Scientist: The target is a pyridoxamine 5'-phosphate oxidase family protein from Actinomycetes: MSIPVDPADLRQALADFDSGYLLTTSSPQVKVVTVDPVAGDDGTLRIAGPGRGTLRNLAENPTVTVVFPPRERHGYTLLVDGTATTDGEDVLVTATAAVLHRPAAHADGPLPPEGCGHDCAPIGG

The starting antibody Fv, numbered sequentially along each chain, is: VH: QVQLQQSGPRLVRPSQTLSLTCAISGDSVSSTDLSWSWIRQSPSRGLEWLGRTFYRTTWFNDYAVSVKSRITVNPDTSRNQFTLQLNSVTPEDTALYYCARETTDLRRLYFDYWGQGTLVTVSS VL: QSALTQPASVSGSPGQSITISCTGTSSDVEDLAGVSWYQQHPDKAPKVLLYDVSEIASGVSSRFSGSKSGNTASLTISGLQAEDQADYHCSSLAGIYRTVFGGGTKLTVL

Predicted starting complex, target first:
Amino acid sequence: MSIPVDPADLRQALADFDSGYLLTTSSPQVKVVTVDPVAGDDGTLRIAGPGRGTLRNLAENPTVTVVFPPRERHGYTLLVDGTATTDGEDVLVTATAAVLHRPAAHADGPLPPEGCGHDCAPIGG
Amino acid sequence: QVQLQQSGPRLVRPSQTLSLTCAISGDSVSSTDLSWSWIRQSPSRGLEWLGRTFYRTTWFNDYAVSVKSRITVNPDTSRNQFTLQLNSVTPEDTALYYCARETTDLRRLYFDYWGQGTLVTVSS
Amino acid sequence: QSALTQPASVSGSPGQSITISCTGTSSDVEDLAGVSWYQQHPDKAPKVLLYDVSEIASGVSSRFSGSKSGNTASLTISGLQAEDQADYHCSSLAGIYRTVFGGGTKLTVL
């Protein structure tokens, strides 16, 4: 399940999340760092000093994703796609899309066991 | 024990402002994992969520589209309460008004504690 | 009119099971995000039964269960009892920030 989030609403959406992960790419691996972004009202995230490896990746590829995990098990993950610029040691992400996402298995509840037509016990219980 | 106690007038004239108060005991209106809502109920529309106020890093509000131009929900941290103001009322605003607490994170909102209800009649 | 559609009434006999449906009819509720169910006896405030589709609220009997398929959520009451006679309301998010309720279902226990 995915719910679109207008980038202009990110400050309110982030109010229910803690730290996130900034994903940057150069090659061959994605670099992931823990961040505490500050949202503006304009679809921007400011990230203080994410580290030199991250800044190096951004010089080659400004495309980023920021991932905010749910505070509670089976909650929504906030995914923010955007482009980043640097300001000294800091990073400014301009969001281009954002979504709240949960796997359908968590949102819809458990399925009945396959292969038993009548009075089956739940799998795993 | 969490309790929500409502107060306010039961009769309001058309074009005036409906104002209700919900006093909270056993919790704080500024609790960062809760939200505080007003809901009304009428025979013609059933339950209708009107709006909420909540604190995270700052105060936020959400309002139902049907009342967005006329509603304000405000916290009062010094008295540990929150208020409903609904401007320019008409007889269609006649309803039983509830305040309620929402107990879970962003996507799993539900109302676990409710006030006692206040029947407000809008009539001349 | 409500963006969540419930039957106006259902009935059942003591000991039987009944199911109440809640269907999302507009694009901002058709995914039924975070469905919750409330029981309301006459002259009382609603009481939460289920949240997040199938999670049972504290102090609520396991005779109440919830499910969702496509754009329809269901409340099932097994072992129907006289005290289950009440109004039942579903709710869901509409978009990210708004909460909507269904029109309500009156359950009569025969």
């Amino acid at each position: 399940m995915s719910i679109p989030v207008d980038p202009a609403d990110l400050r309110q959406a982030l109010a229910d999340f803690d730290s996130g992960y900034l994903l940057t790419t150069s090659s061959p691996q994605v670099k992931v760092v823990t961040v505490d972004p500050v949202a503006g009202d304009d679809g921007t995230l400011r990230i203080a000093g994410p580290g030199r490896g991250t800044l190096r990746n951004l010089a080659e590829n400004p495309t980023v994703t920021v991932v905010f995990p749910p505070r509670e098990r089976h909650g929504y993950t906030l995914l923010v796609d955007g482009t980043a610029t640097t300001d000294g040691e800091d990073v400014l992400v301009t969001a281009t899309a954002a979504v709240l996402h949960r796997p359908a298995a968590h949102a819809d509840g458990p399925l009945p066991p396959e292969g038993c037509g009548h009075d089956c016990a739940p799998i795993g219980g | 024990q969490v309790q929500l106690q409502q107060s306010g007038p039961r009769l309001v004239r058309p074009s005036q402002t409906l104002s209700l108060t919900c006093a909270i005991s056993g919790d704080s209106v500024s609790s960062t994992d809760l939200s505080w809502s007003w809901i009304r109920q009428s025979p013609s529309r059933g339950l209708e969520w009107l709006g909420r106020t909540f604190y995270r890093t700052t105060w936020f509000n959400d309002y139902a589209v049907s009342v967005k131009s006329r509603i304000t929900v405000n916290p009062d941290t010094s008295r540990n309460q929150f208020t409903l103001q609904l401007n320019s009322v008409t007889p269609e605003d006649t309803a039983l008004y509830y305040c309620a607490r929402e107990t879970t994170d962003l996507r799993r909102l539900y109302f676990d504690y409710w006030g006692q209800g206040t029947l407000v009649t809008v009539s001349s | 009119q409500s963006a969540l559609t419930q039957p106006a009434s259902v009935s059942g006999s003591p000991g039987q099971s009944i199911t109440i449906s809640c269907t999302g009819t507009s694009s901002d509720v058709e995914d039924l995000a975070g469905v919750s169910w409330y029981q309301q006896h006459p002259d009382k405030a609603p009481k939460v039964l289920l949240y997040d589709v199938s999670e049972i609220a504290s102090g609520v009997s396991s005779r109440f269960s919830g499910s969702k398929s496509g754009n329809t959520a269901s409340l099932t009451i097994s072992g129907l009892q006289a005290e289950d006679q009440a109004d039942y309301h579903c709710s869901s998010l509409a978009g990210i920030y708004r909460t909507v309720f269904g029109g309500g279902t009156k359950l009569t226990v025969l």

Colleague: Every structure and binding effect here comes from computation rather than measurement.

Scientist: What happens with VH p.Phe60Trp + VL p.Asp52Ile + VL p.Ile96Leu?

Colleague: It ranks far worse than the start. Originally, VH Phe60 rests against target Arg11, Gln12 and Ala15, VL Asp52 forms a salt bridge with target Arg102, and VL Ile96 meets target Val5 and Leu100. Isoleucine cannot keep that bridge, but the variant has no reliable pose and no mutation can be singled out.

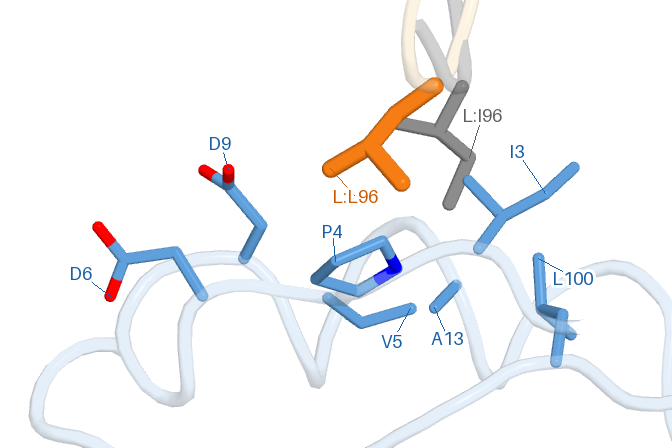
VL p.Ile96Leu overlaid on the earlier pose near target Val5 and Leu100, with the old side chain gray, the new orange and target residues blue. Only one of the repeated predictions is pictured each time, with dashes for its possible hydrogen bonds; a bond that most other predictions lack is treated as absent in the text.

Scientist: And VH p.Asp105Ile + VL p.Tyr97Glu?

Colleague: The modelled interaction gets much weaker, and the placement is uncertain. VH Asp105 has no steady partner, whereas VL Tyr97 lies against target Asp9 and Gln12 and hydrogen-bonds to the Asp9 backbone. Glutamate may sacrifice that packing while repelling the aspartate.

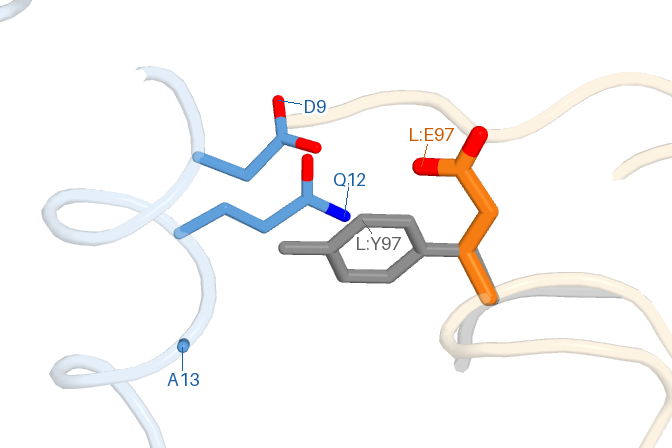
VL p.Tyr97Glu on the earlier pose, with target Asp9, Gln12 and Ala13.

Scientist: How about VL p.Ala33Leu + VL p.Gly95Ala?

Colleague: This also ranks far worse. VL Ala33 grazes target Met1, Ile3 and Tyr76, and VL Gly95 grazes that same Ile3. Larger residues might crowd this spot, though there is no dependable pose to confirm it.

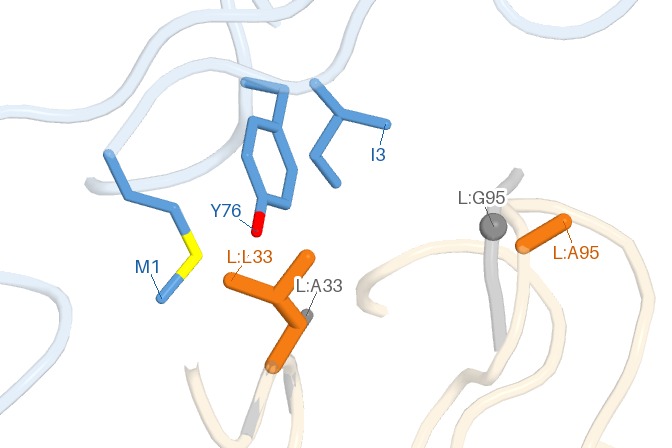
VL p.Ala33Leu + VL p.Gly95Ala on the earlier pose, with target Met1, Ile3 and Tyr76.

Scientist: What does VH p.Phe60Asp + VH p.Leu106Tyr + VL p.Leu32Ser do?

Colleague: It greatly weakens the modelled interaction, leaving the new contacts unresolved. Aspartate replaces the ring lying along the target's helix, and tyrosine adds bulk where VH Leu106 meets target Leu100. Either could spoil the fit, while VL Leu32 has only a faint contact with target Met1 to lose.

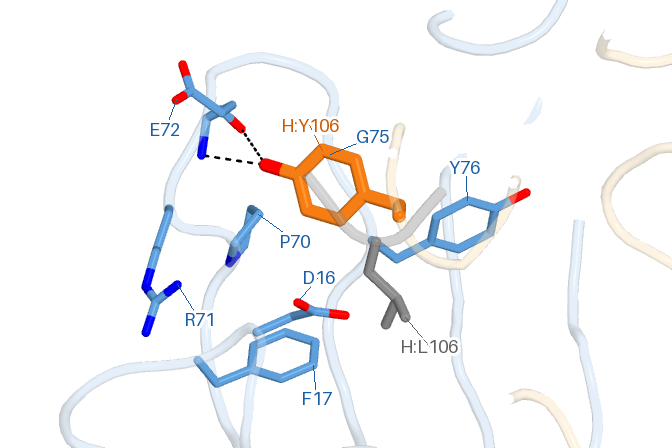
VH p.Leu106Tyr with target residues including Asp16, Phe17 and Tyr76.

Scientist: And VL p.Val53Thr + VL p.Ile96Asn?

Colleague: The pair ranks far worse, so the start remains the running best. VL Val53 only brushes target Ala107 and Asp108, but VL Ile96 sits against hydrophobic target Val5 and Leu100. Polar asparagine may suit them poorly, although the variant cannot be placed confidently.

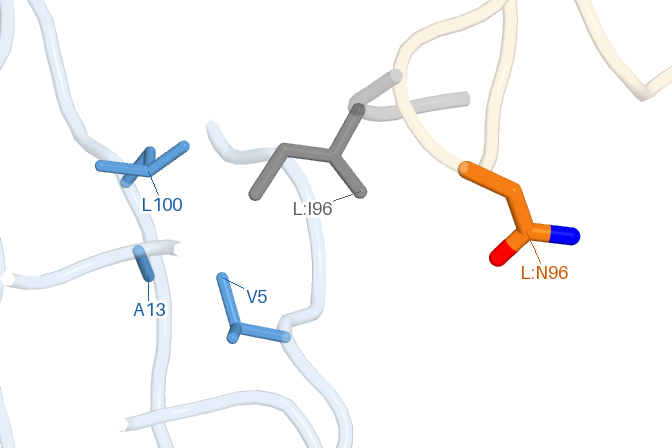
VL p.Ile96Asn on the earlier pose, with target Val5, Ala13 and Leu100.

Scientist: What about VH p.Thr58Glu alone?

Colleague: It ranks better and becomes the running best. Threonine scarcely reaches target Arg11 from CDR-H2, while the longer, negative glutamate forms a salt bridge with it. That pairing probably explains the gain, though the pose also shifts and VL Ala33 settles against target Ile3.

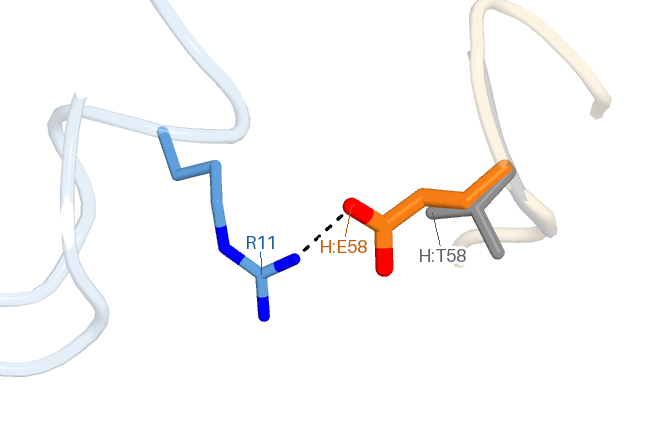
VH p.Thr58Glu beside target Arg11, with the old binder laid onto the new pose.

Scientist: Building on that, how does VH p.Arg108Tyr + VL p.Leu32Met fare?

Colleague: The ranking is essentially unchanged, and neither is kept. VH Arg108, bridged to target Glu72 at the start, now only skims it, as does tyrosine. Methionine loses VL Leu32's marginal touch on target Met1. Elsewhere, new packing, including VH Arg107 against target Tyr76, may offset losses such as VL Tyr97's hydrogen bond to target Asp9.

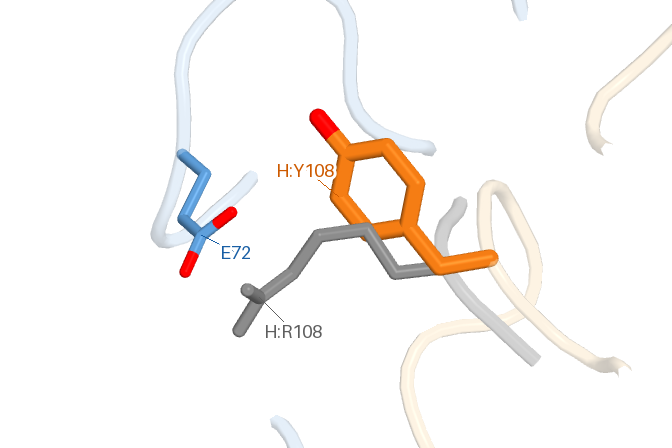
VH p.Arg108Tyr with target Glu72.

Scientist: And VH p.Arg108Ala + VL p.Asp52Leu?

Colleague: Predicted binding is much weaker, with no trustworthy pose. VH Arg108 offers little contact, so I suspect the loss of the bridge between VL Asp52, in CDR-L2, and target Arg102. Both trials removing that acid fare badly, but neither isolates it.

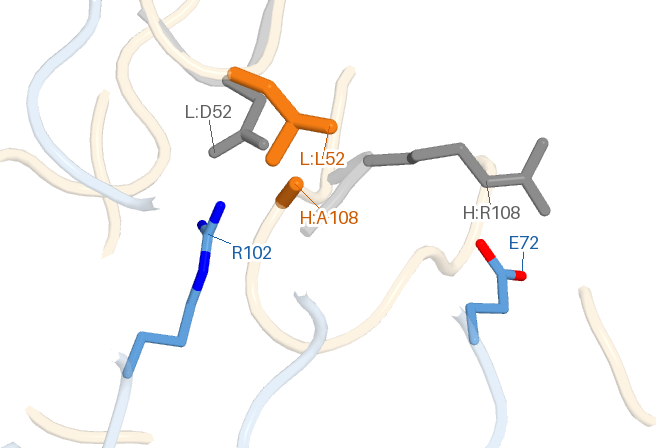
VH p.Arg108Ala + VL p.Asp52Leu on the earlier pose, with target Glu72 and Arg102.

Scientist: What comes of VH p.Thr104Asn?

Colleague: It ranks about level and is set aside. Either polar side chain at this CDR-H3 position merely grazes target Asp16. Meanwhile, VH Arg107 loses both a salt bridge to target Glu72 and a like-charge approach to target Arg102, changes that may cancel.

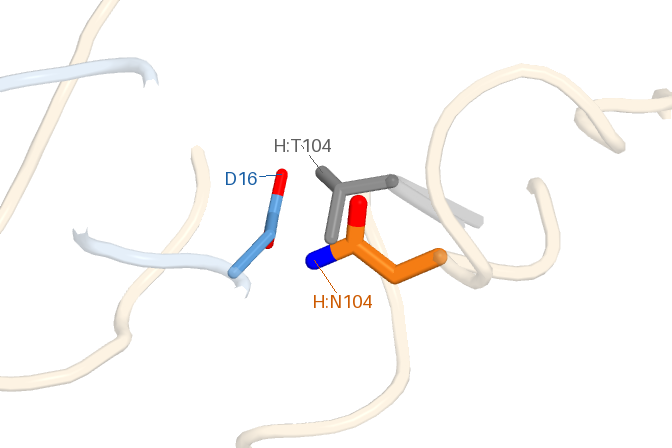
VH p.Thr104Asn with target Asp16.

Scientist: How about VH p.Phe54Glu + VH p.Arg56Lys?

Colleague: The modelled interaction gets much stronger, and both carry forward. In CDR-H2, glutamate replaces phenylalanine's packing against target Gln12 with a hydrogen bond, plausibly a better match for that amide. Lysine preserves arginine's contact with target Ala15 and bridge to Asp16. The pose shifts, bringing VH Thr57 against target Ala15 and VH Phe60 against target Arg11, while VL Tyr97 loses its bond to target Asp9. Neither mutation can take sole credit.

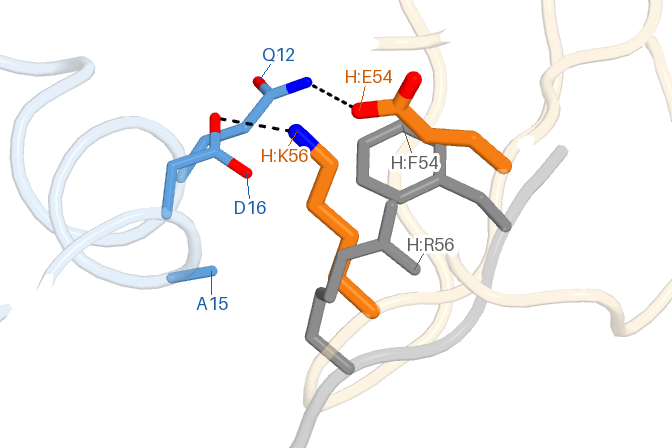
VH p.Phe54Glu + VH p.Arg56Lys with target Gln12, Ala15 and Asp16.

Scientist: What does VL p.Asp31Ile + VL p.Tyr97Ser give?

Colleague: A far worse ranking than the running best. VL Tyr97 covers target Asp9 and Gln12 and now hydrogen-bonds to the target's Ala13 backbone. In a different pose, serine just brushes target Asp16 and Tyr76, while VL position 31, previously unengaged, meets target Asp9 and Gln12. Losing the ring may remove an anchor.

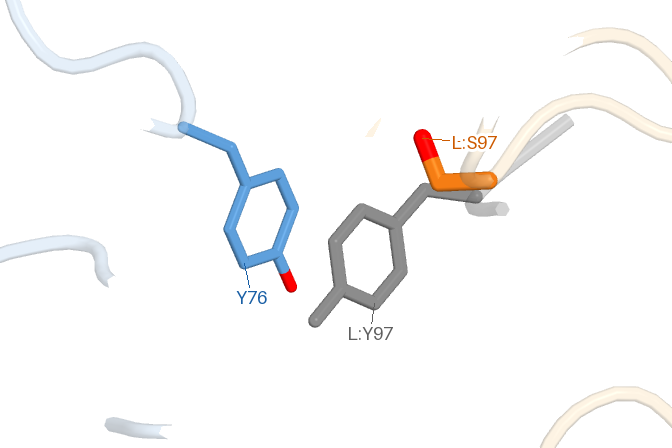
VL p.Tyr97Ser near target Tyr76, with the old binder laid onto the new pose.

Scientist: And VL p.Glu55His + VL p.Tyr97Asn?

Colleague: That ranks worse and is dropped. VL position 55 stays peripheral, near target Gly109. In a shifted pose, asparagine hydrogen-bonds to target Gln12, which apparently does not make up for tyrosine's packing and backbone bond.

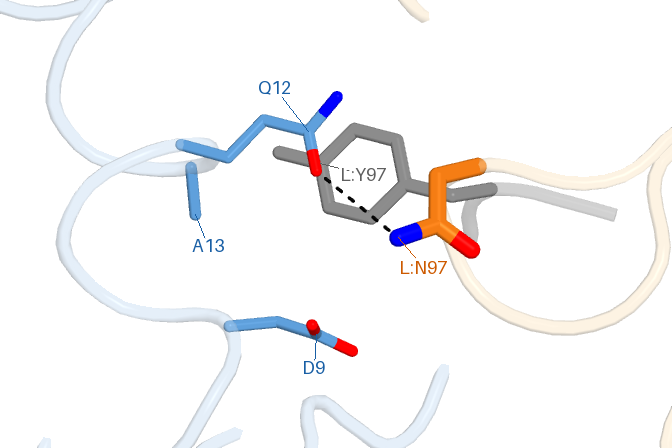
VL p.Tyr97Asn with target Asp9, Gln12 and Ala13.

Scientist: What about VH p.Ser35Gly + VH p.Arg107Val + VL p.Ile96Ala?

Colleague: The modelled interaction strengthens, giving a new running best. Valine gives up VH Arg107's bridge to target Glu72 and neighbouring contacts, but still touches target Tyr76 and Arg102 without putting two positive charges together. As the pose shifts, VL position 96 trades target Leu100 for packing against Val5 and a backbone-to-backbone hydrogen bond with Pro4. VH position 35 has no steady contact either way. Reduced repulsion may help, but the contributions cannot be separated.

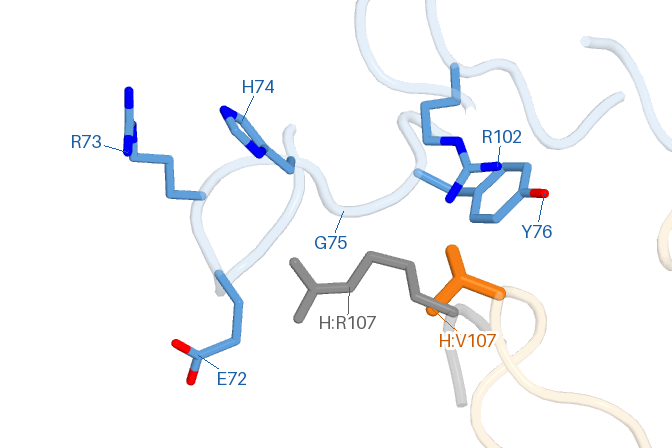
VH p.Arg107Val with target residues including Glu72, Tyr76 and Arg102.

Scientist: And VH p.Thr57Ile + VL p.Tyr97Phe?

Colleague: This ranks worse. Isoleucine turns a glancing contact with target Ala15 into packing. Phenylalanine still covers target Asp9 and Gln12, but only rests against Ala13 where tyrosine hydrogen-bonds. The missing hydroxyl may matter, though the pose also shifts and VH Val107 leaves target Tyr76.

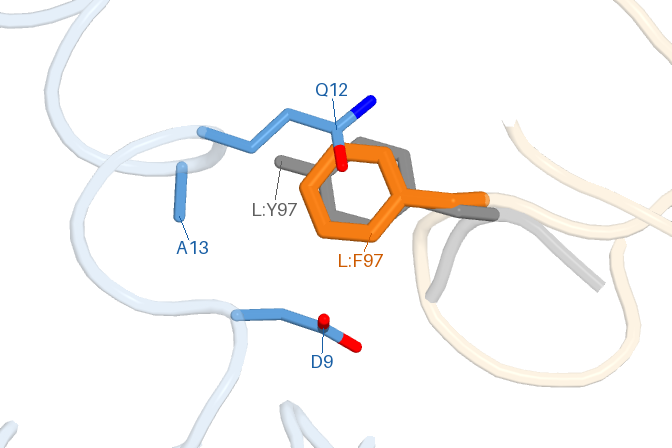
VL p.Tyr97Phe with target Asp9, Gln12 and Ala13.

Scientist: Which design ranks best overall?

Colleague: The one carrying VH p.Ser35Gly + p.Phe54Glu + p.Arg56Lys + p.Thr58Glu + p.Arg107Val, together with VL p.Ile96Ala. It ranks far better than the start and has a confidently predicted interface: VH: QVQLQQSGPRLVRPSQTLSLTCAISGDSVSSTDLGWSWIRQSPSRGLEWLGRTEYKTEWFNDYAVSVKSRITVNPDTSRNQFTLQLNSVTPEDTALYYCARETTDLVRLYFDYWGQGTLVTVSS VL: QSALTQPASVSGSPGQSITISCTGTSSDVEDLAGVSWYQQHPDKAPKVLLYDVSEIASGVSSRFSGSKSGNTASLTISGLQAEDQADYHCSSLAGAYRTVFGGGTKLTVL

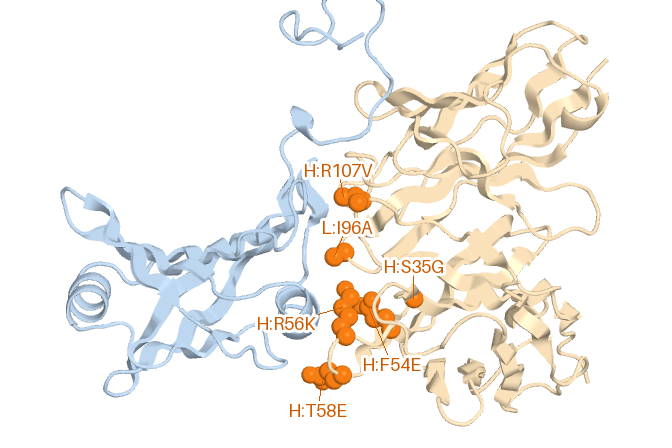
The whole final complex, with the target pale blue, the binder pale orange and side chains differing from the start as orange spheres.

Scientist: So what does this target want from a binder?

Colleague: Along its helix, the predictions favor complementary charges and polar partners: VH Glu58 for target Arg11, VH Glu54 for target Gln12 and VH Lys56 for target Asp16, with aromatic VH Phe60 alongside. VL Tyr97 supplies both ring packing and a hydrogen bond to the target's backbone.

Around target Ile3, Val5, Tyr76 and Leu100, they favor nonpolar side chains, with VH Leu106 beside small VL Ala33 and Ala96. At target Arg102, they favor acidic VL Asp52 and neutral VH Val107.

They argue against replacing VL Tyr97, removing the charge of VL Asp52, or enlarging VL Ala33 and Gly95 together. Those cautions come from combined mutations, and among the gains, only VH p.Thr58Glu is tested alone.